The target is a DUF4440 domain-containing protein.

Target sequence: MDDVLITTGAGTLISGKKALQDYIKRASGPKMYWIRTPEEIKVNPESKLAWETGTWKGYFEDSDKPVVGGNYSAQWTKKSGIWLIQSQLFVTLTLE

Starting nanobody, numbered sequentially along the chain: QVQLQESGGGLVQAGGSLRLSCAASGNISSAIIAGWYRQAPGKEREFVAGIFLNGATYYADSVKGRFTISRDNAKNTVYLQMNSLKPEDTAVYYCAVSWDPVINDSDPNTYWGQGTQVTVSS

In silico complex, binder last:
């Protein structure tokens, strides 16, 4: 979404697709991959909105052991005819 | 508000060792990632080593087996032990910390040190 809203796990606000692309481009460090695990998804078909909550974990590219993680929530919209994330909020928590 | 100050740089002969320290003015024990970066003249700054809050470490291929990152939360300090140094390791070394899981110049949760010079002679 061109007007997507993201908050990072420490609360940094990234507003818009261009700002998100620029943020990703300026990131530095080891290559990582990220897995979100949905725990609850609720859909309102009349408003064409969905609410998703779950956990997220980050991994070094060559490892299956997570190094960071936390909780997330997402609001999806089907306004354009396909489901797209309109906003996504992360929080970093202690891994167990 | 965190200020980072590197120390331990200097001139060393090839094959030698140095230990860099990064002391923080504020508590960094909860920072998600701490890392070391380096910049040689005329080159872009590059990743060297990183350590996550859970203790997991990651290294650039060029330094694996020679460099060790660690952190001491009681001393509020991040270290880089550099062994078997080569002339190619000559650079200004910067420490960085972030409360986001990436080091990012555009993120107010990322902080950088001022750098310390490491020079490795033949």
């Amino acid at each position: 979404m061109d007007d997507v809203l993201i908050t990072t796990g420490a609360g940094t606000l990234i507003s818009g697709k261009k700002a998100l692309q620029d943020y990703i481009k300026r990131a530095s460090g080891p290559k990582m991959y990220w897995i979100r695990t949905p725990e609850e998804i609720k859909v309102n078909p009349e408003s064409k909105l969905a609410w998703e909550t779950g956990t997220w974990k980050g991994y070094f590219e060559d490892s299956d052991k997570p190094v960071v993680g936390g909780n997330y929530s997402a609001q999806w919209t089907k306004k354009s005819g396909i489901w797209l994330i309109q906003s996504q909020l992360f929080v970093t928590l202690t891994l167990e | 508000q965190v200020q980072l100050q590197e120390s331990g740089g200097g001139l060393v002969q090839a094959g030698g060792s140095l230990r860099l320290s990064c002391a923080a003015s504020g508590n960094i024990s909860s920072a998600i990632i701490a890392g070391w970066y380096r910049q040689a003249p005329g080159k872009e700054r590059e990743f060297v080593a990183g350590i996550f809050l859970n203790g997991a470490t990651y290294y650039a291929d060029s330094v694996k087996g020679r460099f060790t990152i660690s952190r001491d939360n009681a001393k509020n300090t991040v270290y880089l032990q550099m062994n078997s140094l080569k002339p190619e390791d000559t650079a200004v070394y910067y420490c960085a910390v972030s409360w986001d899981p990436v080091i990012n110049d555009s993120d107010p949760n990322t902080y950088w040190g001022q750098g310390t010079q490491v020079t490795v002679s033949s």

All structures and effects on binding described here are computed, not measured.

Variant 1 introduces p.Ile103Val, p.Asp107Asn and p.Asn109Asp into CDR3 of the starting binder, the first template. The set is predicted to be deleterious. In the template, Ile103 hydrogen-bonds through its backbone to target Ser28, Asp107 bonds to target Thr12 and Tyr23, and Asn109 also bonds to target Thr12. The variant cannot be placed reliably on the target, so what becomes of these bonds is unknown. The template stays.

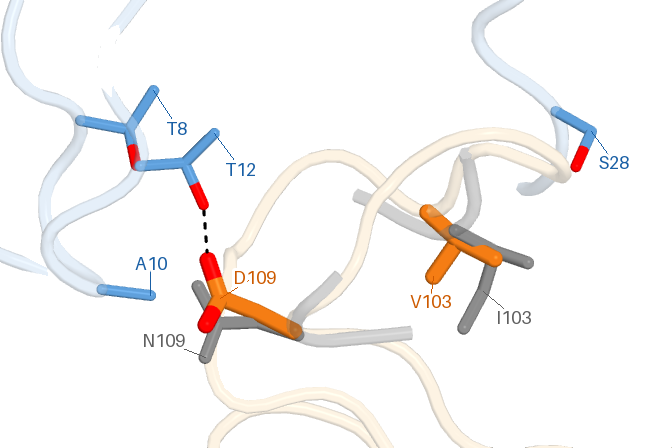
Close-up of p.Asn109Asp and p.Ile103Val, with old side chains gray, new ones orange, and target Thr8, Ala10, Thr12 and Ser28 blue. In every panel, a dashed line is a polar contact in that particular model; the description keeps to bonds found in a majority of the models.

Variant 2 carries p.Tyr58Lys in CDR2 and is a predicted gain. Lysine keeps the tyrosine's packing against target Pro30 and Phe60 and adds a salt bridge to target Asp62. Its methylene chain probably stands in for the ring while its charged tip reaches the acid. Elsewhere, binder Asp100 gains a hydrogen bond to target Thr12, and binder Val102 leaves target Tyr23. This becomes the template.

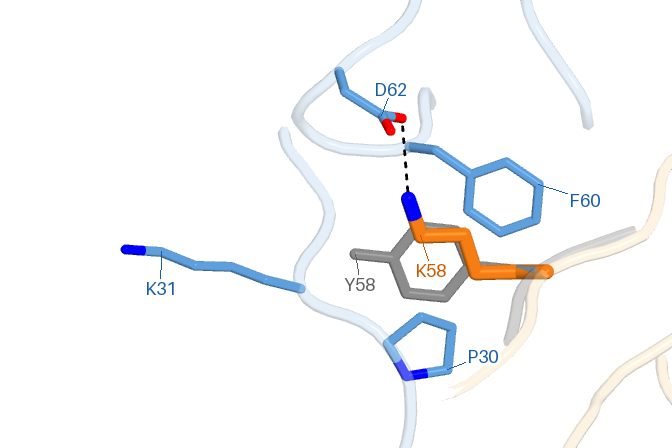
The p.Tyr58Lys site with target Pro30, Lys31, Phe60 and Asp62.

Variant 3, p.Phe52Tyr in CDR2, is predicted to be neutral. Phenylalanine lies on a hydrophobic patch of target Met32, Phe60, Val67 and Val68, whereas tyrosine keeps only Phe60. The contacts do not explain why the thinner packing carries no clear cost. The template keeps Phe52.

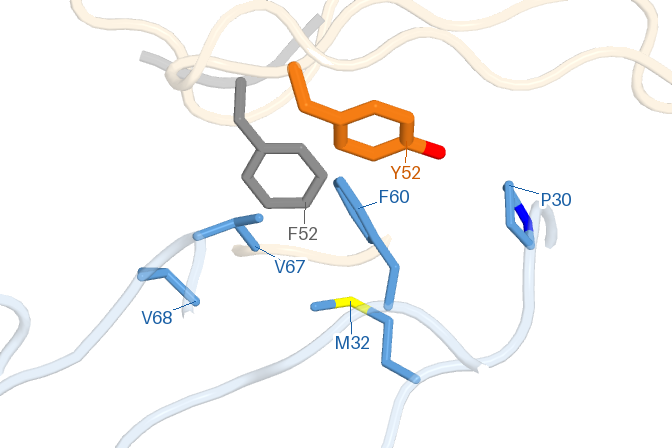
The p.Phe52Tyr site with target Met32, Phe60, Val67 and Val68.

Variant 4 combines p.Ile33Val in CDR1 with p.Asp100Glu and p.Pro101Ser in CDR3, and is predicted to be beneficial. Binder position 33 has no stable target contact before or after. Glu100 keeps the hydrogen bonds to target Thr8, Thr12 and the Ala10 backbone, though not the one to the Gly9 backbone. Ser101 rests on target Trp34 and Val68, as proline does. A longer acid or a less constrained loop may help, but the contacts show no obvious cause. All three mutations enter the template.

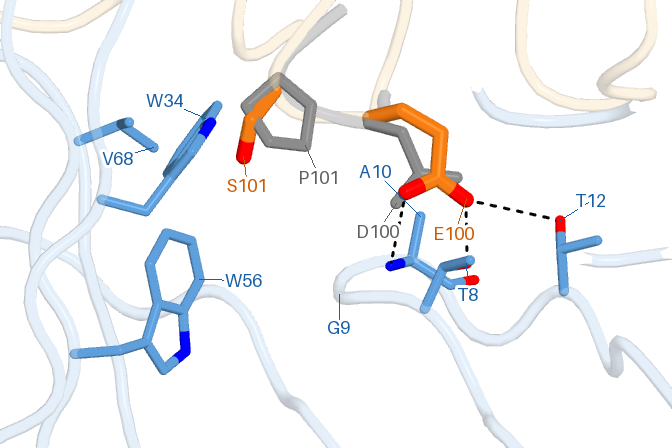
Mutations p.Asp100Glu and p.Pro101Ser with target Thr8, Ala10, Thr12, Trp34 and Val68.

Variant 5 pairs p.Phe52Tyr with p.Ser106Leu in CDR3, for a predicted gain. Here Tyr52 retains the whole patch that phenylalanine covers. Ser106 contacts only target Arg26; leucine gives up a hydrogen bond there but packs along the target helix at Asp22, Tyr23 and Arg26. Binder Ser101 also reaches target Trp56. Since p.Phe52Tyr alone is neutral on an earlier template, wider coverage of the helix is the likelier cause. Both mutations are carried forward.

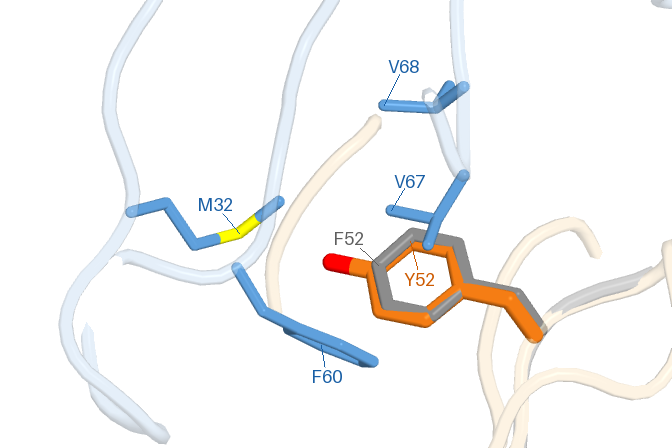
Mutation p.Phe52Tyr beside target Met32, Phe60, Val67 and Val68.

Variant 6 makes p.Glu100Leu and p.Ser101Ala in CDR3. The result is a large predicted loss. Leu100 still touches target Ala10 but cannot replace the carboxylate's hydrogen bonds to target Thr8, Thr12 and the Ala10 backbone. Ala101 keeps target Trp34 and Val68 and loses Trp56. Leaving the target's polar groups without a partner is a plausible cause, although the pair does not separate the effects. Neither mutation is kept.

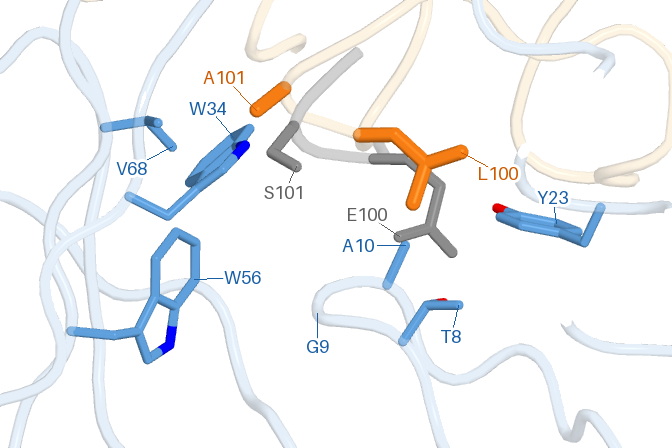
Mutations p.Glu100Leu and p.Ser101Ala with target Thr8, Ala10, Trp34, Trp56 and Val68.

Variant 7, with p.Lys58Asn in CDR2 and p.Val102Thr and p.Ile103Leu in CDR3, is predicted to be strongly deleterious. Asn58 stays on target Pro30 and Phe60 without the salt bridge to Asp62. Thr102 still meets target Trp34, and Leu103 preserves the backbone bond to target Ser28, while binder Asp105 loses its backbone bond and packing with target Arg26. These losses, or a polar hydroxyl beside the tryptophan, could contribute. The template is unchanged.

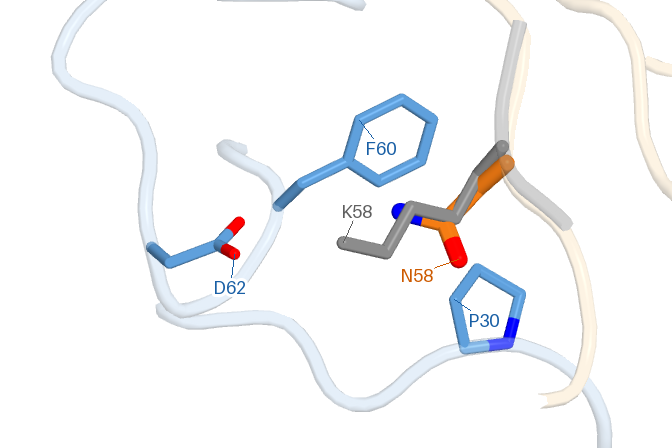
The p.Lys58Asn site with target Pro30, Phe60 and Asp62.

Variant 8 brings p.Thr57Met in CDR2 and p.Ser101Ile in CDR3, and gives a large predicted loss. Thr57 only grazes target Phe60, and methionine finds no lasting contact. Ile101 keeps target Trp34 and Val68 but not Trp56. Farther off, binder Tyr37 loses its bond to the target Ser28 backbone, and binder Tyr52 leaves target Met32 and Val68. A bulky, branched residue at 101 may shift how the binder sits. The pair is dropped.

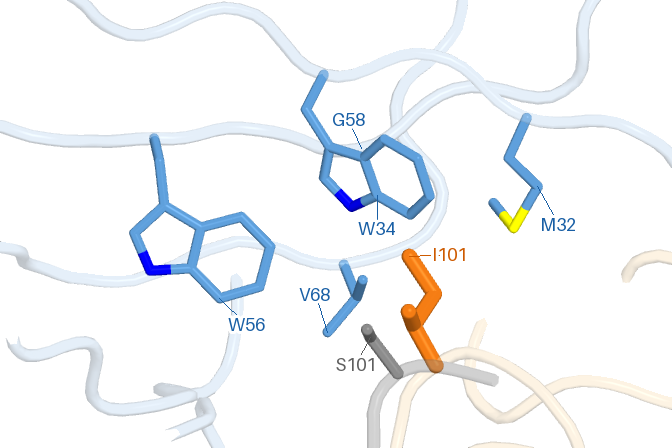
The p.Ser101Ile site with target Met32, Trp34, Trp56 and Val68.

Variant 9 contains p.Ser101Arg and p.Ile103Gln, both in CDR3, and is predicted to be strongly deleterious. No dependable arrangement of the complex emerges, so new contacts cannot be read. In the template, Ser101 sits against target Trp34, Trp56 and Val68, where a long, charged arginine would probably fit poorly. An effect of Gln103 on the backbone pairing with target Ser28 cannot be excluded. The template stands.

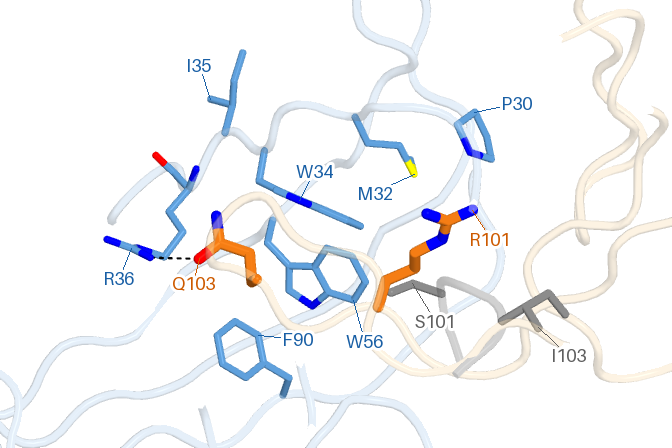
Mutations p.Ser101Arg and p.Ile103Gln with target Pro30, Met32, Trp34 and Trp56.

Variant 10 applies p.Tyr52Phe in CDR2 with p.Trp99Phe and p.Glu100Asp in CDR3. It is a predicted loss. Phe52 covers the same patch as tyrosine, and either ring at 99 merely brushes target Ala10. Asp100 keeps the glutamate's hydrogen bonds and adds one to the target Gly9 backbone. However, binder Ser101 leaves target Trp56, and binder Asp105 and Asn109 lose bonds to the target backbone, suggesting a less favorable loop position. None of the mutations is retained.

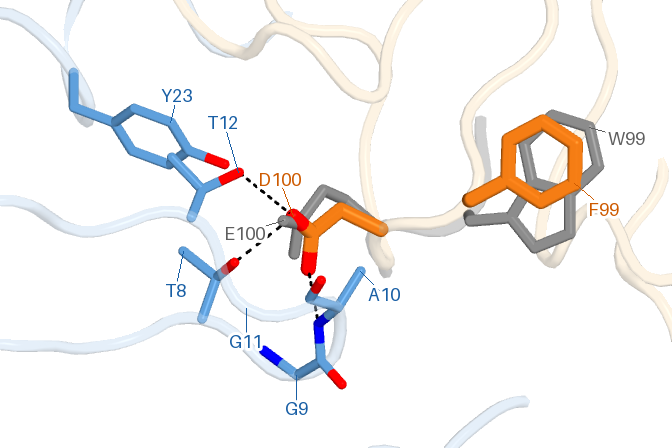
Mutations p.Glu100Asp and p.Trp99Phe with target Thr8, Gly9, Ala10 and Thr12.

Variant 11, p.Asn104His alone in CDR3, is predicted to be deleterious. Both residues pack against target Tyr23, Arg26 and Ala27, but only asparagine hydrogen-bonds to the Tyr23 backbone. The neighboring binder Asp105 also loses its salt bridge to target Arg26. The compact amide seems to suit this helix better than a ring does, and the template keeps it.

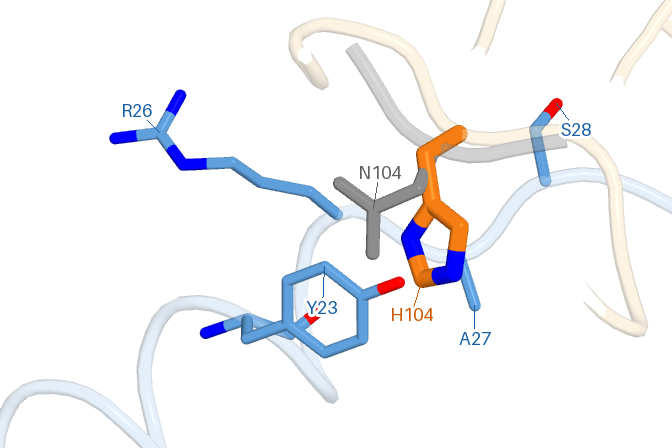
The p.Asn104His site with target Tyr23, Arg26, Ala27 and Ser28.

Variant 12, with p.Lys58Asn in CDR2 and p.Val102Met and p.Asp107Ser in CDR3, is predicted to be beneficial. Where Val102 touches only target Trp34, the longer, flexible methionine also reaches Ala27, Ser28, Gly29 and Met32. Asn58 forfeits the salt bridge to target Asp62. Ser107 keeps a hydrogen bond to target Thr12 and releases target Tyr23, which now bonds to binder Glu100. The methionine's packing may outweigh the losses, though no variant isolates it. All three mutations join the template.

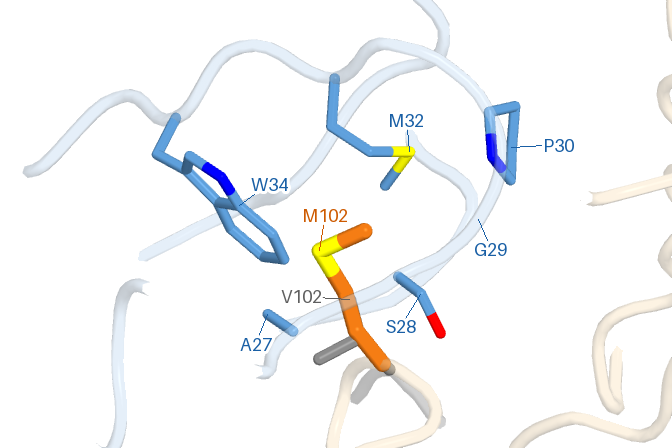
The p.Val102Met site with target Ala27, Ser28, Gly29, Met32 and Trp34.

Variant 13 makes p.Trp99Val and p.Met102Tyr in CDR3, for a large predicted loss. Position 99 remains at the fringe of target Ala10. Tyr102 keeps most of the methionine's contacts and hydrogen-bonds to the backbone of target Gly29 and Pro30, but leaves Trp34. The cost could lie in that lost packing, or in a role of Trp99 in supporting the binder's own loop. The template is retained.

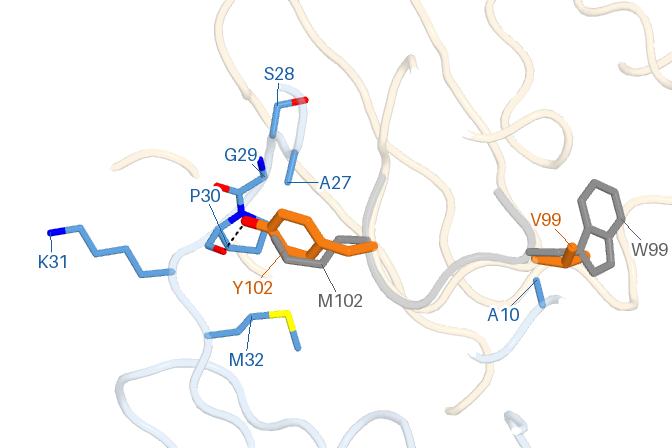
Mutations p.Met102Tyr and p.Trp99Val with target Ala10, Ala27, Gly29, Pro30 and Met32.

Variant 14 combines p.Met102Tyr, p.Leu106Asp and p.Asn109Val in CDR3 and is predicted to be strongly deleterious. This time Tyr102 lies against target Tyr23, Ala27 and Trp34, away from Ser28, Gly29 and Met32. Asp106 forms a salt bridge to target Arg26 but gives up the leucine's packing on Asp22 and Tyr23. Val109 lacks the asparagine's hydrogen bond to target Thr12. The new charge pair apparently cannot offset the combined losses, and the set is discarded.

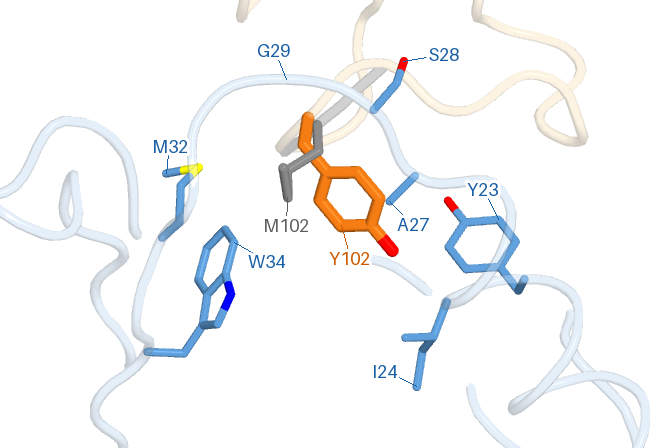
The p.Met102Tyr site with target Tyr23, Ala27, Met32 and Trp34.

Variant 15 introduces p.Ile32Leu in CDR1 with p.Ile103Leu and p.Asp105Arg in CDR3. A large predicted loss follows. In the template, Ile32 packs against target Val68 and Thr92, Ile103 pairs with the target Ser28 backbone, and Asp105 forms a salt bridge to target Arg26. Arginine at 105 would bring like charges together, but the modelled complex is too uncertain to confirm that explanation. The template stays.

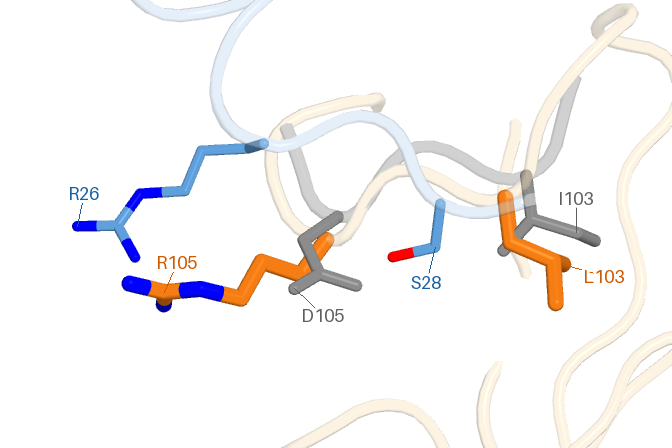
Mutations p.Ile103Leu and p.Asp105Arg with target Arg26 and Ser28.

Variant 16 carries p.Asn54Thr in CDR2 with p.Ser101Gly and p.Pro108Ser in CDR3, and is predicted to be deleterious. Thr54 trades a hydrogen bond to the target Pro66 backbone for packing on Val67. Gly101 loses target Trp56 and only skims Met32, Trp34 and Val68. Ser108 hardly reaches target Thr12, on which proline rests. Thinner packing and a floppier loop are both plausible causes. Nothing is carried forward.

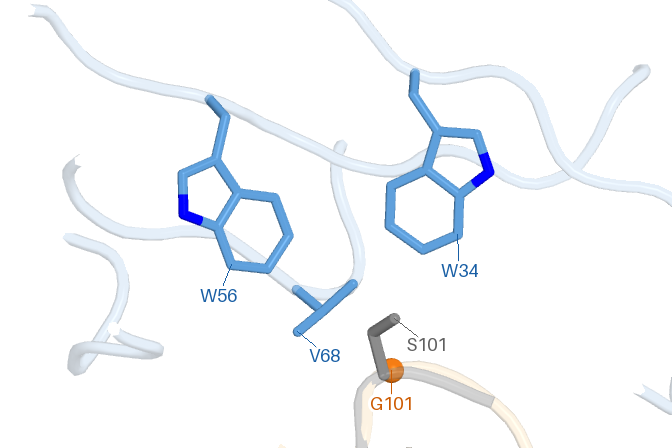
The p.Ser101Gly site with target Trp34, Trp56 and Val68.

Variant 17, p.Ser101Ala alone, is predicted to be neutral. Alanine meets target Trp34, Trp56 and Val68 just as serine does, so small size appears to matter more than the hydroxyl. This also points to p.Glu100Leu as the main liability in variant 6, although the templates differ. Ser101 remains.

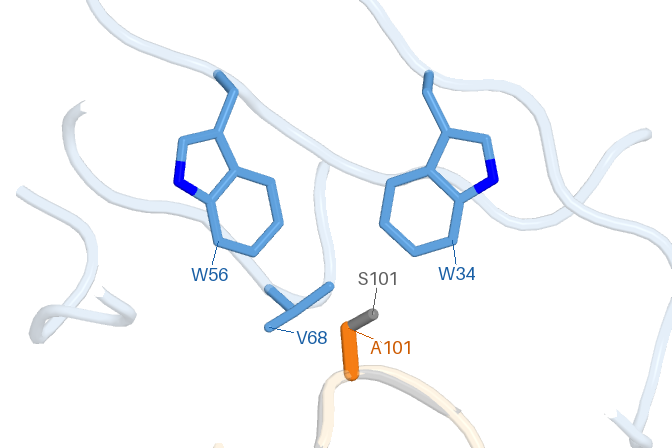
The p.Ser101Ala site with target Trp34, Trp56 and Val68.

Variant 18 pairs p.Met102Leu with p.Asn104Tyr in CDR3 and gives a large predicted loss. The branched leucine keeps target Met32 and Trp34 but misses Ala27, Ser28 and Gly29. Tyr104 loses the packing on target Arg26 and, like histidine earlier, the hydrogen bond to the target Tyr23 backbone. Either change may contribute, and neither is kept.

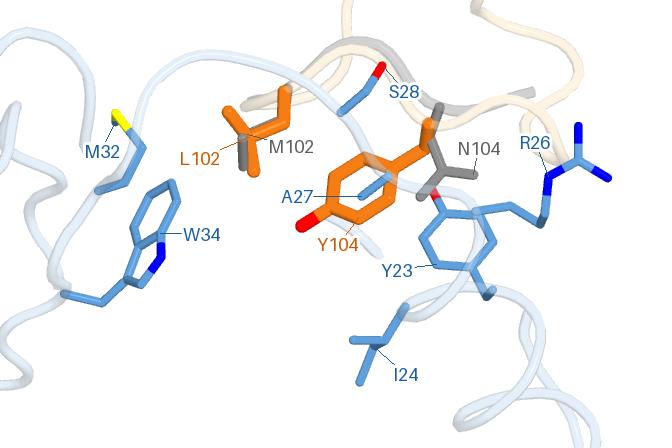
Mutations p.Met102Leu and p.Asn104Tyr with target Tyr23, Arg26, Ala27, Met32 and Trp34.

The best design is variant 12, a large predicted gain over the start, with a confidently modelled interface. Relative to the starting binder it carries p.Ile33Val, p.Phe52Tyr, p.Tyr58Asn, p.Asp100Glu, p.Pro101Ser, p.Val102Met, p.Ser106Leu and p.Asp107Ser.

Final sequence: QVQLQESGGGLVQAGGSLRLSCAASGNISSAIVAGWYRQAPGKEREFVAGIYLNGATNYADSVKGRFTISRDNAKNTVYLQMNSLKPEDTAVYYCAVSWESMINDLSPNTYWGQGTQVTVSS

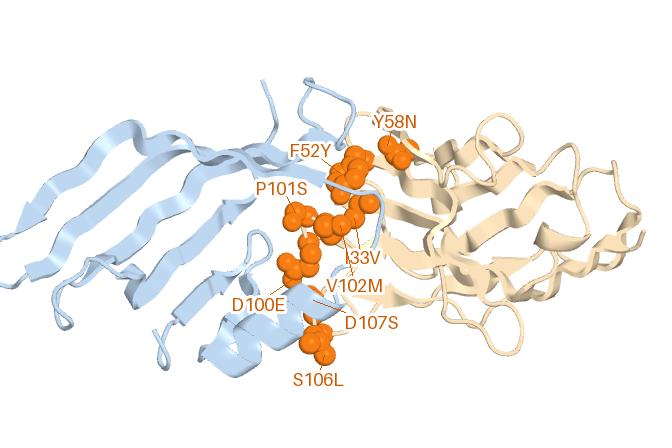
The whole final complex, with the target pale blue, the binder pale orange, and side chains that differ from the start as orange spheres.

The predictions favor a binder whose CDR3 carries most of the interface. They favor an acid at 100, glutamate in the best design, to accept hydrogen bonds from target Thr8, Thr12 and Tyr23. Position 101 suits serine or alanine against target Trp34, Trp56 and Val68, and 102 suits a flexible methionine reaching from target Ala27 to Trp34. Beside the backbone pairing of binder Ile103 with target Ser28, the preferred residues are Asn104 for its bond to the target helix, Asp105 opposite target Arg26, and Leu106 for packing along that helix. Binder Ser107, Pro108 and Asn109 gather around target Thr12.

Outside CDR3, the favored models place either phenylalanine or tyrosine at 52 on the hydrophobic patch around target Phe60, with further contacts from binder Ile32, Tyr37 and Phe47. Lysine at 58 is a predicted gain over tyrosine, though the best design does without its salt bridge.

The predictions disfavor rings at 104 and variants with leucine at 100, glycine or bulky residues at 101, tyrosine, leucine or threonine at 102, a replacement for Ile103, or a positive charge at 105. Apart from histidine at 104, these warnings rest on combined mutations, so individual blame is uncertain. An added hydrogen bond or salt bridge does not ensure a predicted gain when existing packing is lost along with it.